Researcher: The target is a DUF5666 domain-containing protein from Thermodesulfobacteriota.

Target sequence: MTGLFFLAALCALCPGGRPAWASGDDIRPIRTGVSVSGVVQDDYTEGLLLAADDGTVYLVITPEEVTLEEEEAFHSKNRGTRVTFMGDVYQDEEGSLSLFVKSLP

Starting nanobody, numbered sequentially along the chain: QVQLQESGGGLVQSGGSLRLSCAASRNSFRPYSWGWYRQAPGNQRELVASIRGKGITNYVDSVKGRFTISRDIAENTVYLQMNSLNPEDTAVYYCKGIFAQEYRLKAYWGKGTQVTVSS

Folding the sequences together gives this model.
């Protein structure tokens, strides 16, 4: 009842042979490499929102190197204006849409 | 690598309250989204509450009005305030963080914390 039984109980034996928390699980975008144009919303209480020309509202997600302060500055400068973002579209379990951009334009 | 650390679970009587916390490791970037999930014995893991952006929240119907998800952006920590607990809330609670890394979104999970609600 020794080592073999405990190896199966350790998360280190999860699919892929590494702990589930070690590298994160990739989330698949539903569309890649899209250009989305729309109006940056005035209201920032829910985050950086883009109302696209087709009526879809996206939560804009910025890359890891963009600080919260940089995002806030971008919003302050661009709210109410038309902007074009390039990025990938994600949808969460509740069906809400987000646009992951490579950089703030 | 991101590490998520849960705390605040335990044993509580029906009608009681608990507050769960989950902190991301100090060198992590901020997640775009947090979620709390639970798994009772014999059941699949289910979403309980989520928070994304600056404060867009969602809750499963069975906890609306009783549970509140919140976060501290500066401490990179998410919370679940659980009020009016009943035995059906007994489960292992897991936090999930979604991070923008390596030009994609990645999900990380905590190890879980047990919540037991006695009658």
């Amino acid at each position: 009842m020794t080592g073999l039984f405990f190896l199966a109980a350790l998360c280190a034996l999860c699919p892929g042979g590494r702990p589930a928390w070690a590298s994160g699980d990739d989330i698949r975008p539903i569309r890649t490499g899209v250009s989305v144009s729309g109006v940056v919303q005035d209201d920032y209480t829910e985050g950086l929102l883009l109302a696209a020309d087709d009526g879809t509202v996206y939560l804009v997600i910025t890359p890891e190197e963009v600080t919260l302060e940089e995002e806030e500055a971008f919003h302050s400068k661009n709210r109410g204006t038309r902007v074009t973002f390039m990025g990938d579209v994600y949808q969460d379990e509740e069906g809400s849409l987000s646009l992951f951009v490579k950089s703030l334009p | 690598q991101v590490q998520l650390q849960e705390s605040g679970g335990g044993l509580v009587q029906s009608g009681g309250s608990l507050r769960l916390s989950c902190a991301a490791s100090r060198n992590s970037f901020r997640p775009y989204s947090w979620g709390w999930y639970r798994q009772a014995p014999g059941n699949q893991r289910e979403l309980v509450a989520s928070i994304r952006g600056k404060g867009i929240t969602n809750y499963v119907d069975s906890v609306k009005g009783r549970f509140t998800i919140s976060r501290d952006i500066a401490e990179n920590t998410v919370y679940l305030q659980m009020n009016s607990l009943n035995p059906e809330d007994t489960a292992v609670y897991y936090c999930k963080g979604i991070f923008a890394q390596e030009y994609r979104l990645k999900a990380y999970w905590g190890k879980g914390t047990q919540v037991t609600v006695s009658s």

Modeller: All structures here, and all judgements of whether binding rises, falls or holds, are computed rather than measured.

Researcher: Evaluate the effect on affinity of changing the binder's tyrosine 103 to glycine, in CDR3.

Modeller: Predicted affinity increases greatly, and this becomes the working design. Tyr103 only grazes target Phe100, whereas Gly103 hydrogen-bonds through its backbone to target Lys102. Glycine's flexibility may let the loop settle better. Contacts also change in CDR1, where Arg30 gains a hydrogen bond to target Thr62 and a salt bridge to Glu71, and Tyr32 trades target Leu59 and Ser98 for Thr62.

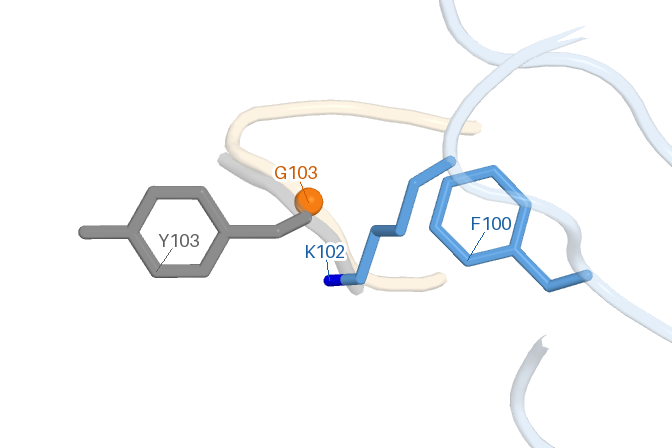
Tyrosine 103 to glycine near target Phe100 and Lys102, with the old side chain gray, the new residue orange and target residues blue. Here and below, any dashes link polar atoms that lie close in one sampled model; a bond that most other predictions lack is treated as absent in the text.

Researcher: Is arginine 52 to leucine in CDR2, with glutamate 102 to aspartate in CDR3, an upgrade?

Modeller: No, a predicted downgrade, so neither stays. Leu52 keeps arginine's contact with target Leu59 but not with Ser96, and Asp102 loses a backbone hydrogen bond to target Glu64. The binder's Ser50 and Leu105 lose hydrogen bonds too. This round cannot divide the blame.

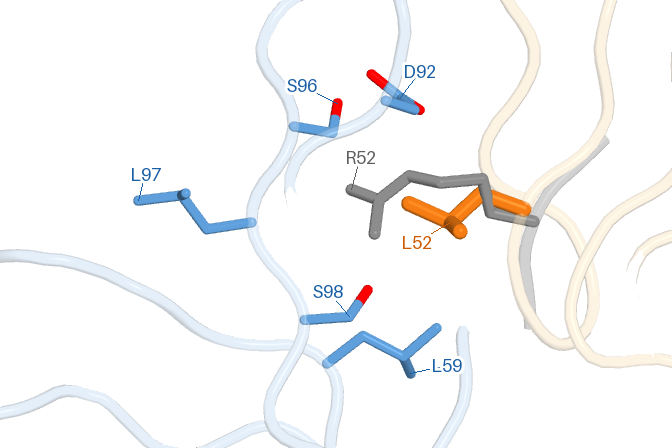
Arginine 52 to leucine beside target Leu59, Asp92 and Ser96.

Researcher: Rate tyrosine 32 to serine in CDR1, with alanine 100 to proline in CDR3: helps, hurts or neutral?

Modeller: The pair is predicted to help, and both join the working design. Ser32 still touches target Ile61 but gives up Thr62. Where alanine meets only target Phe100, proline also lies against Ile61 and Pro63, plausibly covering more nonpolar surface while stiffening the loop. Binder Arg52 gains a salt bridge to target Asp92. Neither edit can take sole credit.

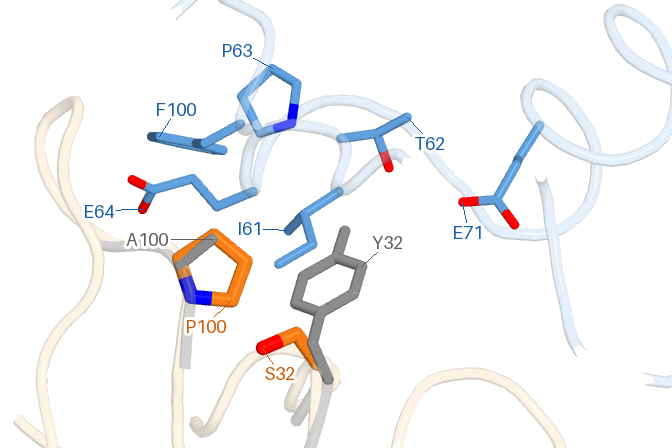
Alanine 100 to proline and tyrosine 32 to serine near target Ile61, Pro63 and Phe100.

Researcher: Give a verdict on lysine 54 to tyrosine and glycine 55 to alanine, both in CDR2: tighter, looser or the same binding?

Modeller: Predicted binding is about the same, so the working design stands. Tyr54 keeps lysine's backbone pairing with target Glu46 and loses its hydrogen bond to Tyr44, but reaches Leu68 and bonds to Glu71. Ala55 rests against target Glu46, which glycine only brushes. The gains and losses may cancel.

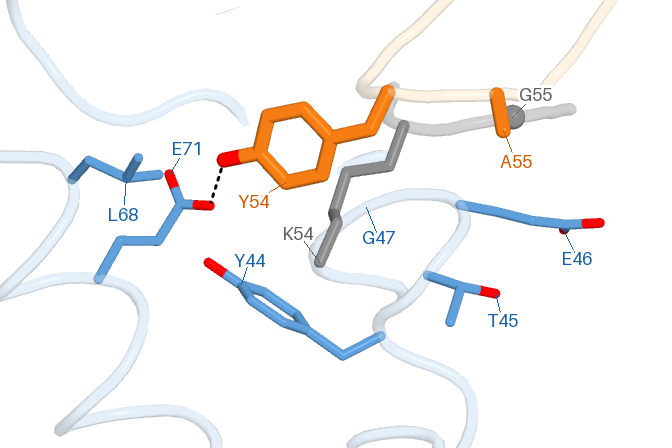
Lysine 54 to tyrosine and glycine 55 to alanine near target Tyr44, Glu46, Leu68 and Glu71.

Researcher: Would serine 28 to alanine in CDR1, with lysine 54 to tyrosine and glutamate 102 to aspartate, count as affinity-maturing?

Modeller: No, predicted affinity stays about flat, and none is kept. Neither residue at 28 holds a lasting target contact. Tyr54 again trades the bond to target Tyr44 for one to Glu71. Asp102 keeps the backbone bond to target Glu64, though their negative charges now sit close together.

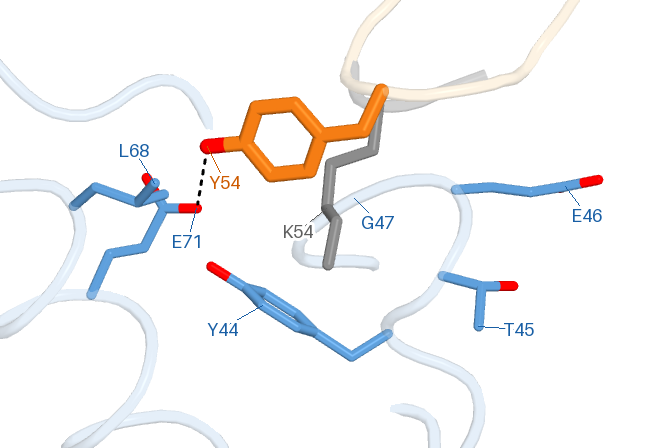
Lysine 54 to tyrosine near target Tyr44, Glu46 and Glu71.

Researcher: Evaluate arginine 104 to lysine with leucine 105 to isoleucine, both in CDR3.

Modeller: Predicted affinity decreases, and both are dropped. Lys104 preserves the salt bridge to target Asp26. Ile105 still nestles among target Ile27, Ile61, Tyr90 and Phe100, but loses the backbone hydrogen bond to Tyr90. Binder Ile98 and Pro100 each lose some packing too. Isoleucine branches nearer the backbone and may seat the loop less well, though the lysine could contribute.

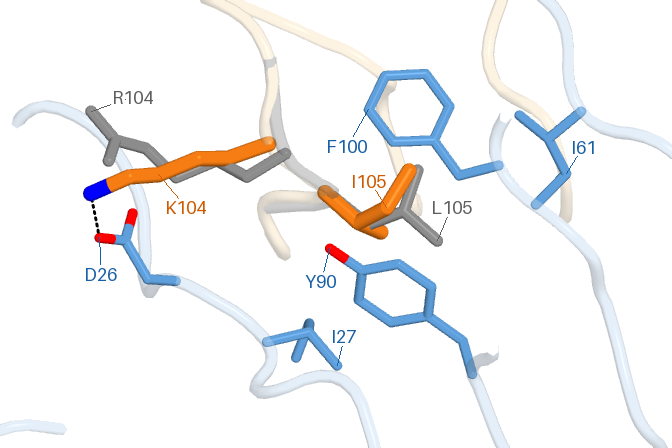
Leucine 105 to isoleucine and arginine 104 to lysine near target Asp26, Ile27 and Tyr90.

Researcher: Is leucine 105 to phenylalanine, on its own, an upgrade?

Modeller: No, a large predicted downgrade, so leucine stays. Leucine occupies that hydrophobic patch while its backbone bonds to target Ile27 and Tyr90. With phenylalanine, the binder has no reliable placement on the target. The site seems sensitive to side-chain shape, but there are no trustworthy new contacts to show why.

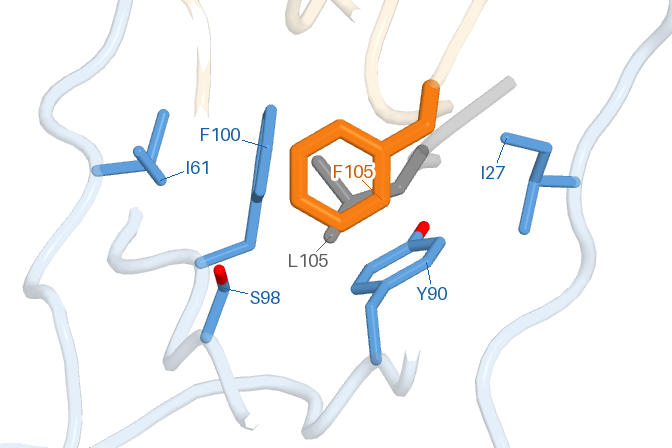
Leucine 105 to phenylalanine near target Ile27, Ile61, Tyr90 and Phe100.

Researcher: Does serine 28 to alanine, with glycine 55 to alanine, help, hurt or come out neutral?

Modeller: Neutral in the predictions, so the working design is unchanged. Position 28 still has no stable hold on the target, and Ala55, like glycine, only skims target Thr45 and Glu46.

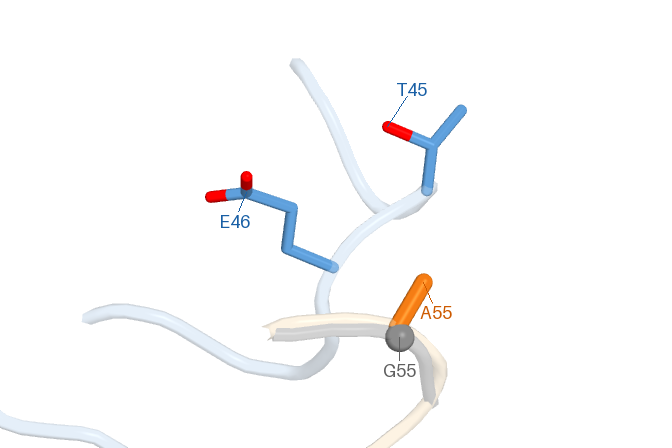
Glycine 55 to alanine beside target Thr45 and Glu46.

Researcher: And your verdict on glycine 55 to alanine alone: tighter, looser or the same?

Modeller: About the same, as modelled, and it is not adopted. The added methyl group makes only glancing contact with target Thr45 and Glu46, apparently neither obstructing nor anchoring anything.

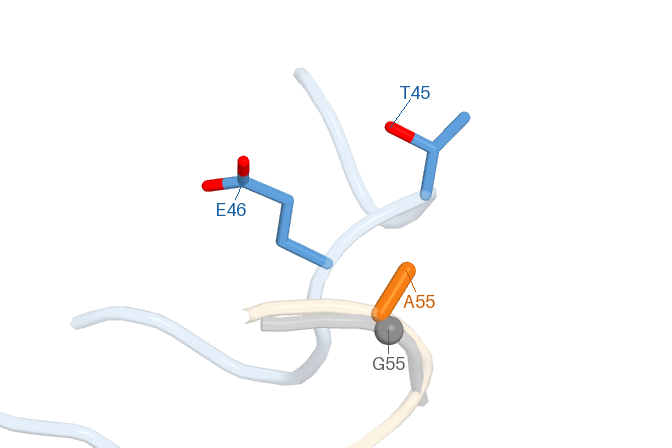
The single edit glycine 55 to alanine near target Thr45 and Glu46.

Researcher: Would glutamate 102 to aspartate alone mature affinity?

Modeller: No, computed affinity stays about flat, and glutamate remains. The bond to target Glu64 uses the backbone and survives the shortening, while the nearby like charge carries no evident cost. This casts suspicion on Leu52 in the second round, although the working design has changed since then.

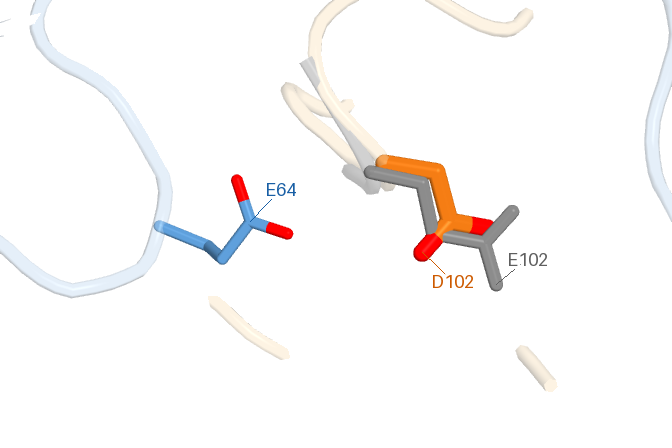
Glutamate 102 to aspartate beside target Glu64.

Researcher: Evaluate arginine 30 to threonine, glycine 55 to proline and leucine 105 to isoleucine, one in each CDR.

Modeller: Predicted affinity falls sharply, and all are discarded. Thr30 loses arginine's hydrogen bond to target Thr62, contact with Leu68 and salt bridge to Glu71, presumably being short and uncharged. Pro55 has no steady contact, and Ile105 again lacks the bond to target Tyr90. The whole binder shifts, breaking Arg52's salt bridge to target Asp92. Any of these edits could contribute.

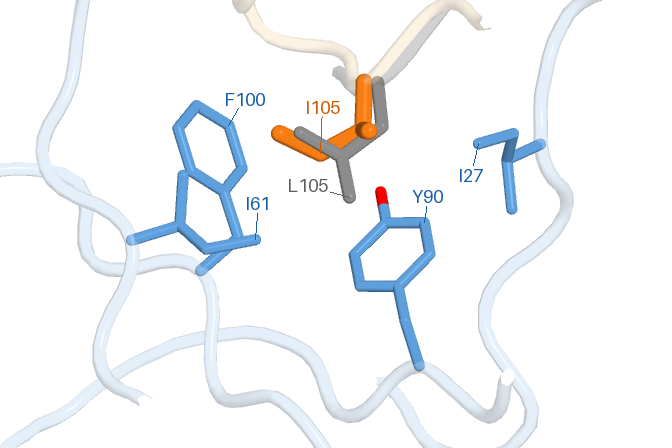
Leucine 105 to isoleucine among target Ile27, Ile61, Tyr90 and Phe100.

Researcher: Is phenylalanine 29 to asparagine in CDR1, with serine 32 to aspartate and arginine 52 to lysine, an upgrade?

Modeller: No, more of a predicted sidegrade, and it is set aside. Asn29 still meets target Glu64, and Asp32 still meets Ile61. Lys52 loses target Ser96 and Leu97 but keeps Leu59, the hydrogen bond to Ser98 and the salt bridge to Asp92. A long, positive side chain may be enough here. Some hydrogen bonds elsewhere disappear without apparent cost.

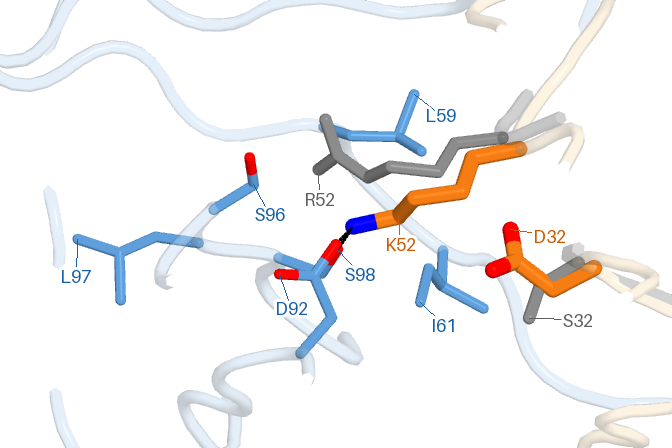
Arginine 52 to lysine and serine 32 to aspartate near target Leu59, Ile61, Asp92 and Ser98.

Researcher: Rate serine 50 to threonine with glycine 55 to serine, both in CDR2.

Modeller: Neutral by prediction, so neither is carried forward. Thr50 retains a hydroxyl and the hydrogen bond to target Glu94. Ser55 adds a bond to the backbone of target Thr45, which may merely replace one with water.

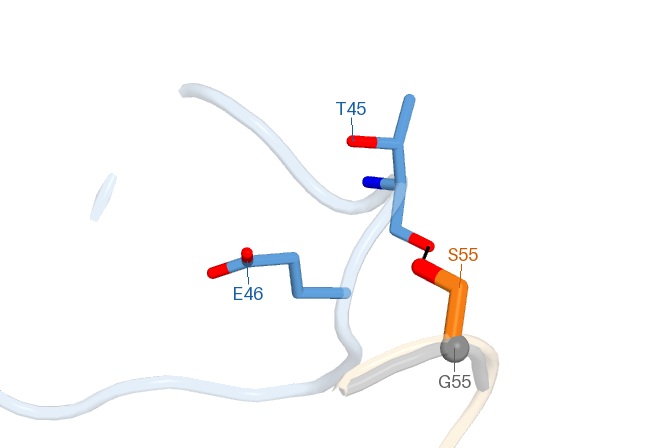
Glycine 55 to serine beside target Thr45 and Glu46.

Researcher: Give a verdict on proline 100 to valine: tighter, looser or the same?

Modeller: Looser, the predictions say, so proline stays. Valine keeps target Phe100 but loses Ile61 and Pro63. Nearby, binder Glu102 loses its bond to target Glu64, and Leu105 its contact with Phe100. Valine is similarly sized and nonpolar, so proline's ring probably matters by shaping CDR3.

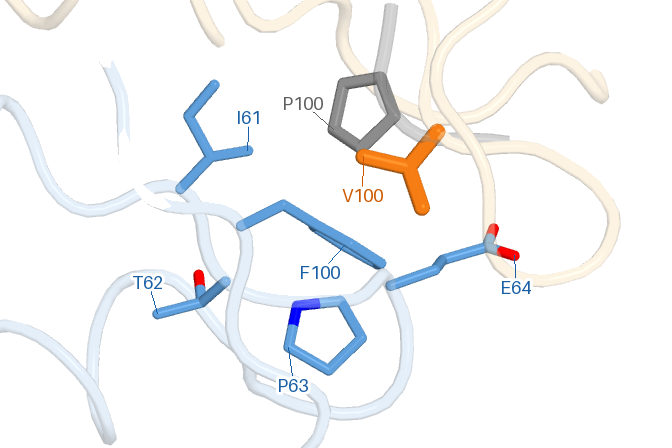
Proline 100 to valine near target Ile61, Pro63, Glu64 and Phe100.

Researcher: Would glycine 103 to serine with leucine 105 to serine be affinity-maturing?

Modeller: No, it severely erodes predicted affinity, and both are rejected. No dependable bound arrangement emerges. Serine at 105 would leave the hydrophobic patch poorly filled, and at 103 it might restrict the backbone that bonds to target Lys102. These inferences cannot be separated here.

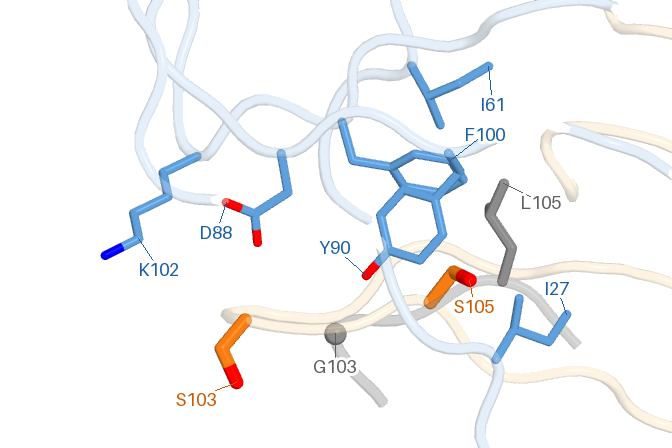
Leucine 105 to serine and glycine 103 to serine near target Ile27, Tyr90, Phe100 and Lys102.

Researcher: Evaluate phenylalanine 29 to proline with lysine 54 to tyrosine and glycine 55 to alanine.

Modeller: Predicted affinity increases, and all enter the working design. Pro29 touches target Glu64 as phenylalanine does. Tyr54 swaps the bond to target Tyr44 for one to Glu71, Ala55 leans on Glu46, and Pro100 loses target Ile61. The CDR2 pair is neutral by itself in the fourth round, which points to Pro29, alone or in concert with them. Its contacts do not explain the gain, but it may stiffen CDR1.

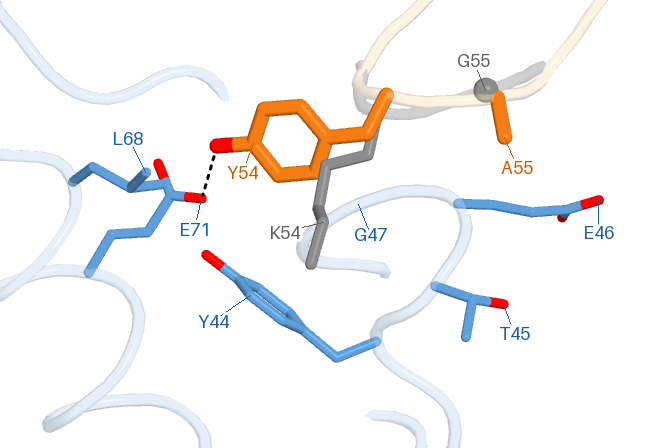
Lysine 54 to tyrosine and glycine 55 to alanine beside target Tyr44, Glu46 and Glu71.

Researcher: Is isoleucine 56 to leucine in CDR2, with leucine 105 to phenylalanine and tyrosine 108 to histidine in CDR3, an upgrade?

Modeller: No, a predicted downgrade, and the working design stands. Leu56 keeps the contact with target Glu46. His108 still touches target Gly24 but loses tyrosine's packing and hydrogen bond with Ser23. This time Phe105 is accommodated, keeping leucine's contacts and adding target Ser98, so the ring can fit. Losing Ser23 may matter, but no edit is isolated.

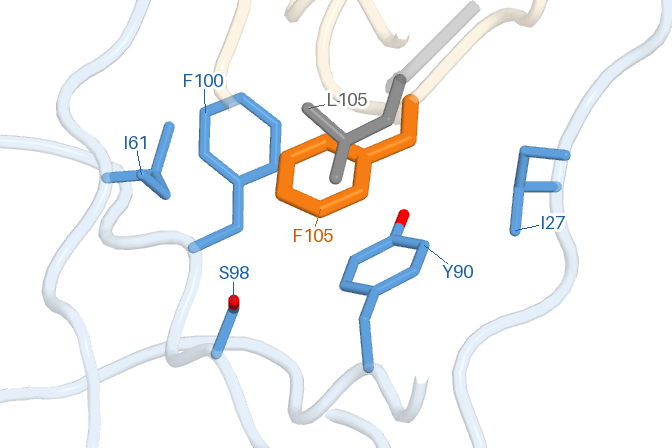
Leucine 105 to phenylalanine near target Ile27, Tyr90, Ser98 and Phe100.

Researcher: Which design is best overall?

Modeller: The one from the sixteenth round, carrying Pro29, Ser32, Tyr54, Ala55, Pro100 and Gly103. It is predicted to bind far better than the start, with a confidently modelled interface.

Final sequence: QVQLQESGGGLVQSGGSLRLSCAASRNSPRPSSWGWYRQAPGNQRELVASIRGYAITNYVDSVKGRFTISRDIAENTVYLQMNSLNPEDTAVYYCKGIFPQEGRLKAYWGKGTQVTVSS

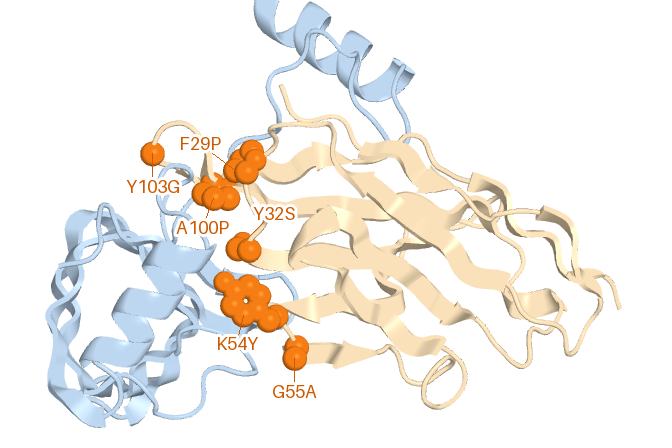
The final complex, with the target pale blue, the binder pale orange and side chains that differ from the start as orange spheres.

Researcher: What does this target want from a binder?

Modeller: The predictions favor a CDR3 with leucine at 105, set among target Ile27, Ile61, Tyr90 and Phe100, supported by proline at 100 and glycine at 103. Backbone bonds from 105 and 107 hold target Ile27 and Asp25, while Tyr108 engages Ser23.

They also favor positive side chains facing the target's acids: Arg30 at Glu71, arginine or lysine at 52 beside Asp92, and Arg104 at Asp26. Binder Tyr37, Ser50 and Asn58 supply hydrogen bonds to target Glu93 and Glu94. Proline at 29 is favored alongside Tyr54 and Ala55, whereas alanine at 28, alanine or serine at 55 and aspartate at 102 make little difference.

The changes to avoid are replacing Leu105, since every design that does so fares worse, and putting valine at 100 or tyrosine back at 103. Removing the charge at 30 or 52, or the tyrosine at 108, also looks unfavorable, though that evidence comes only from combined edits.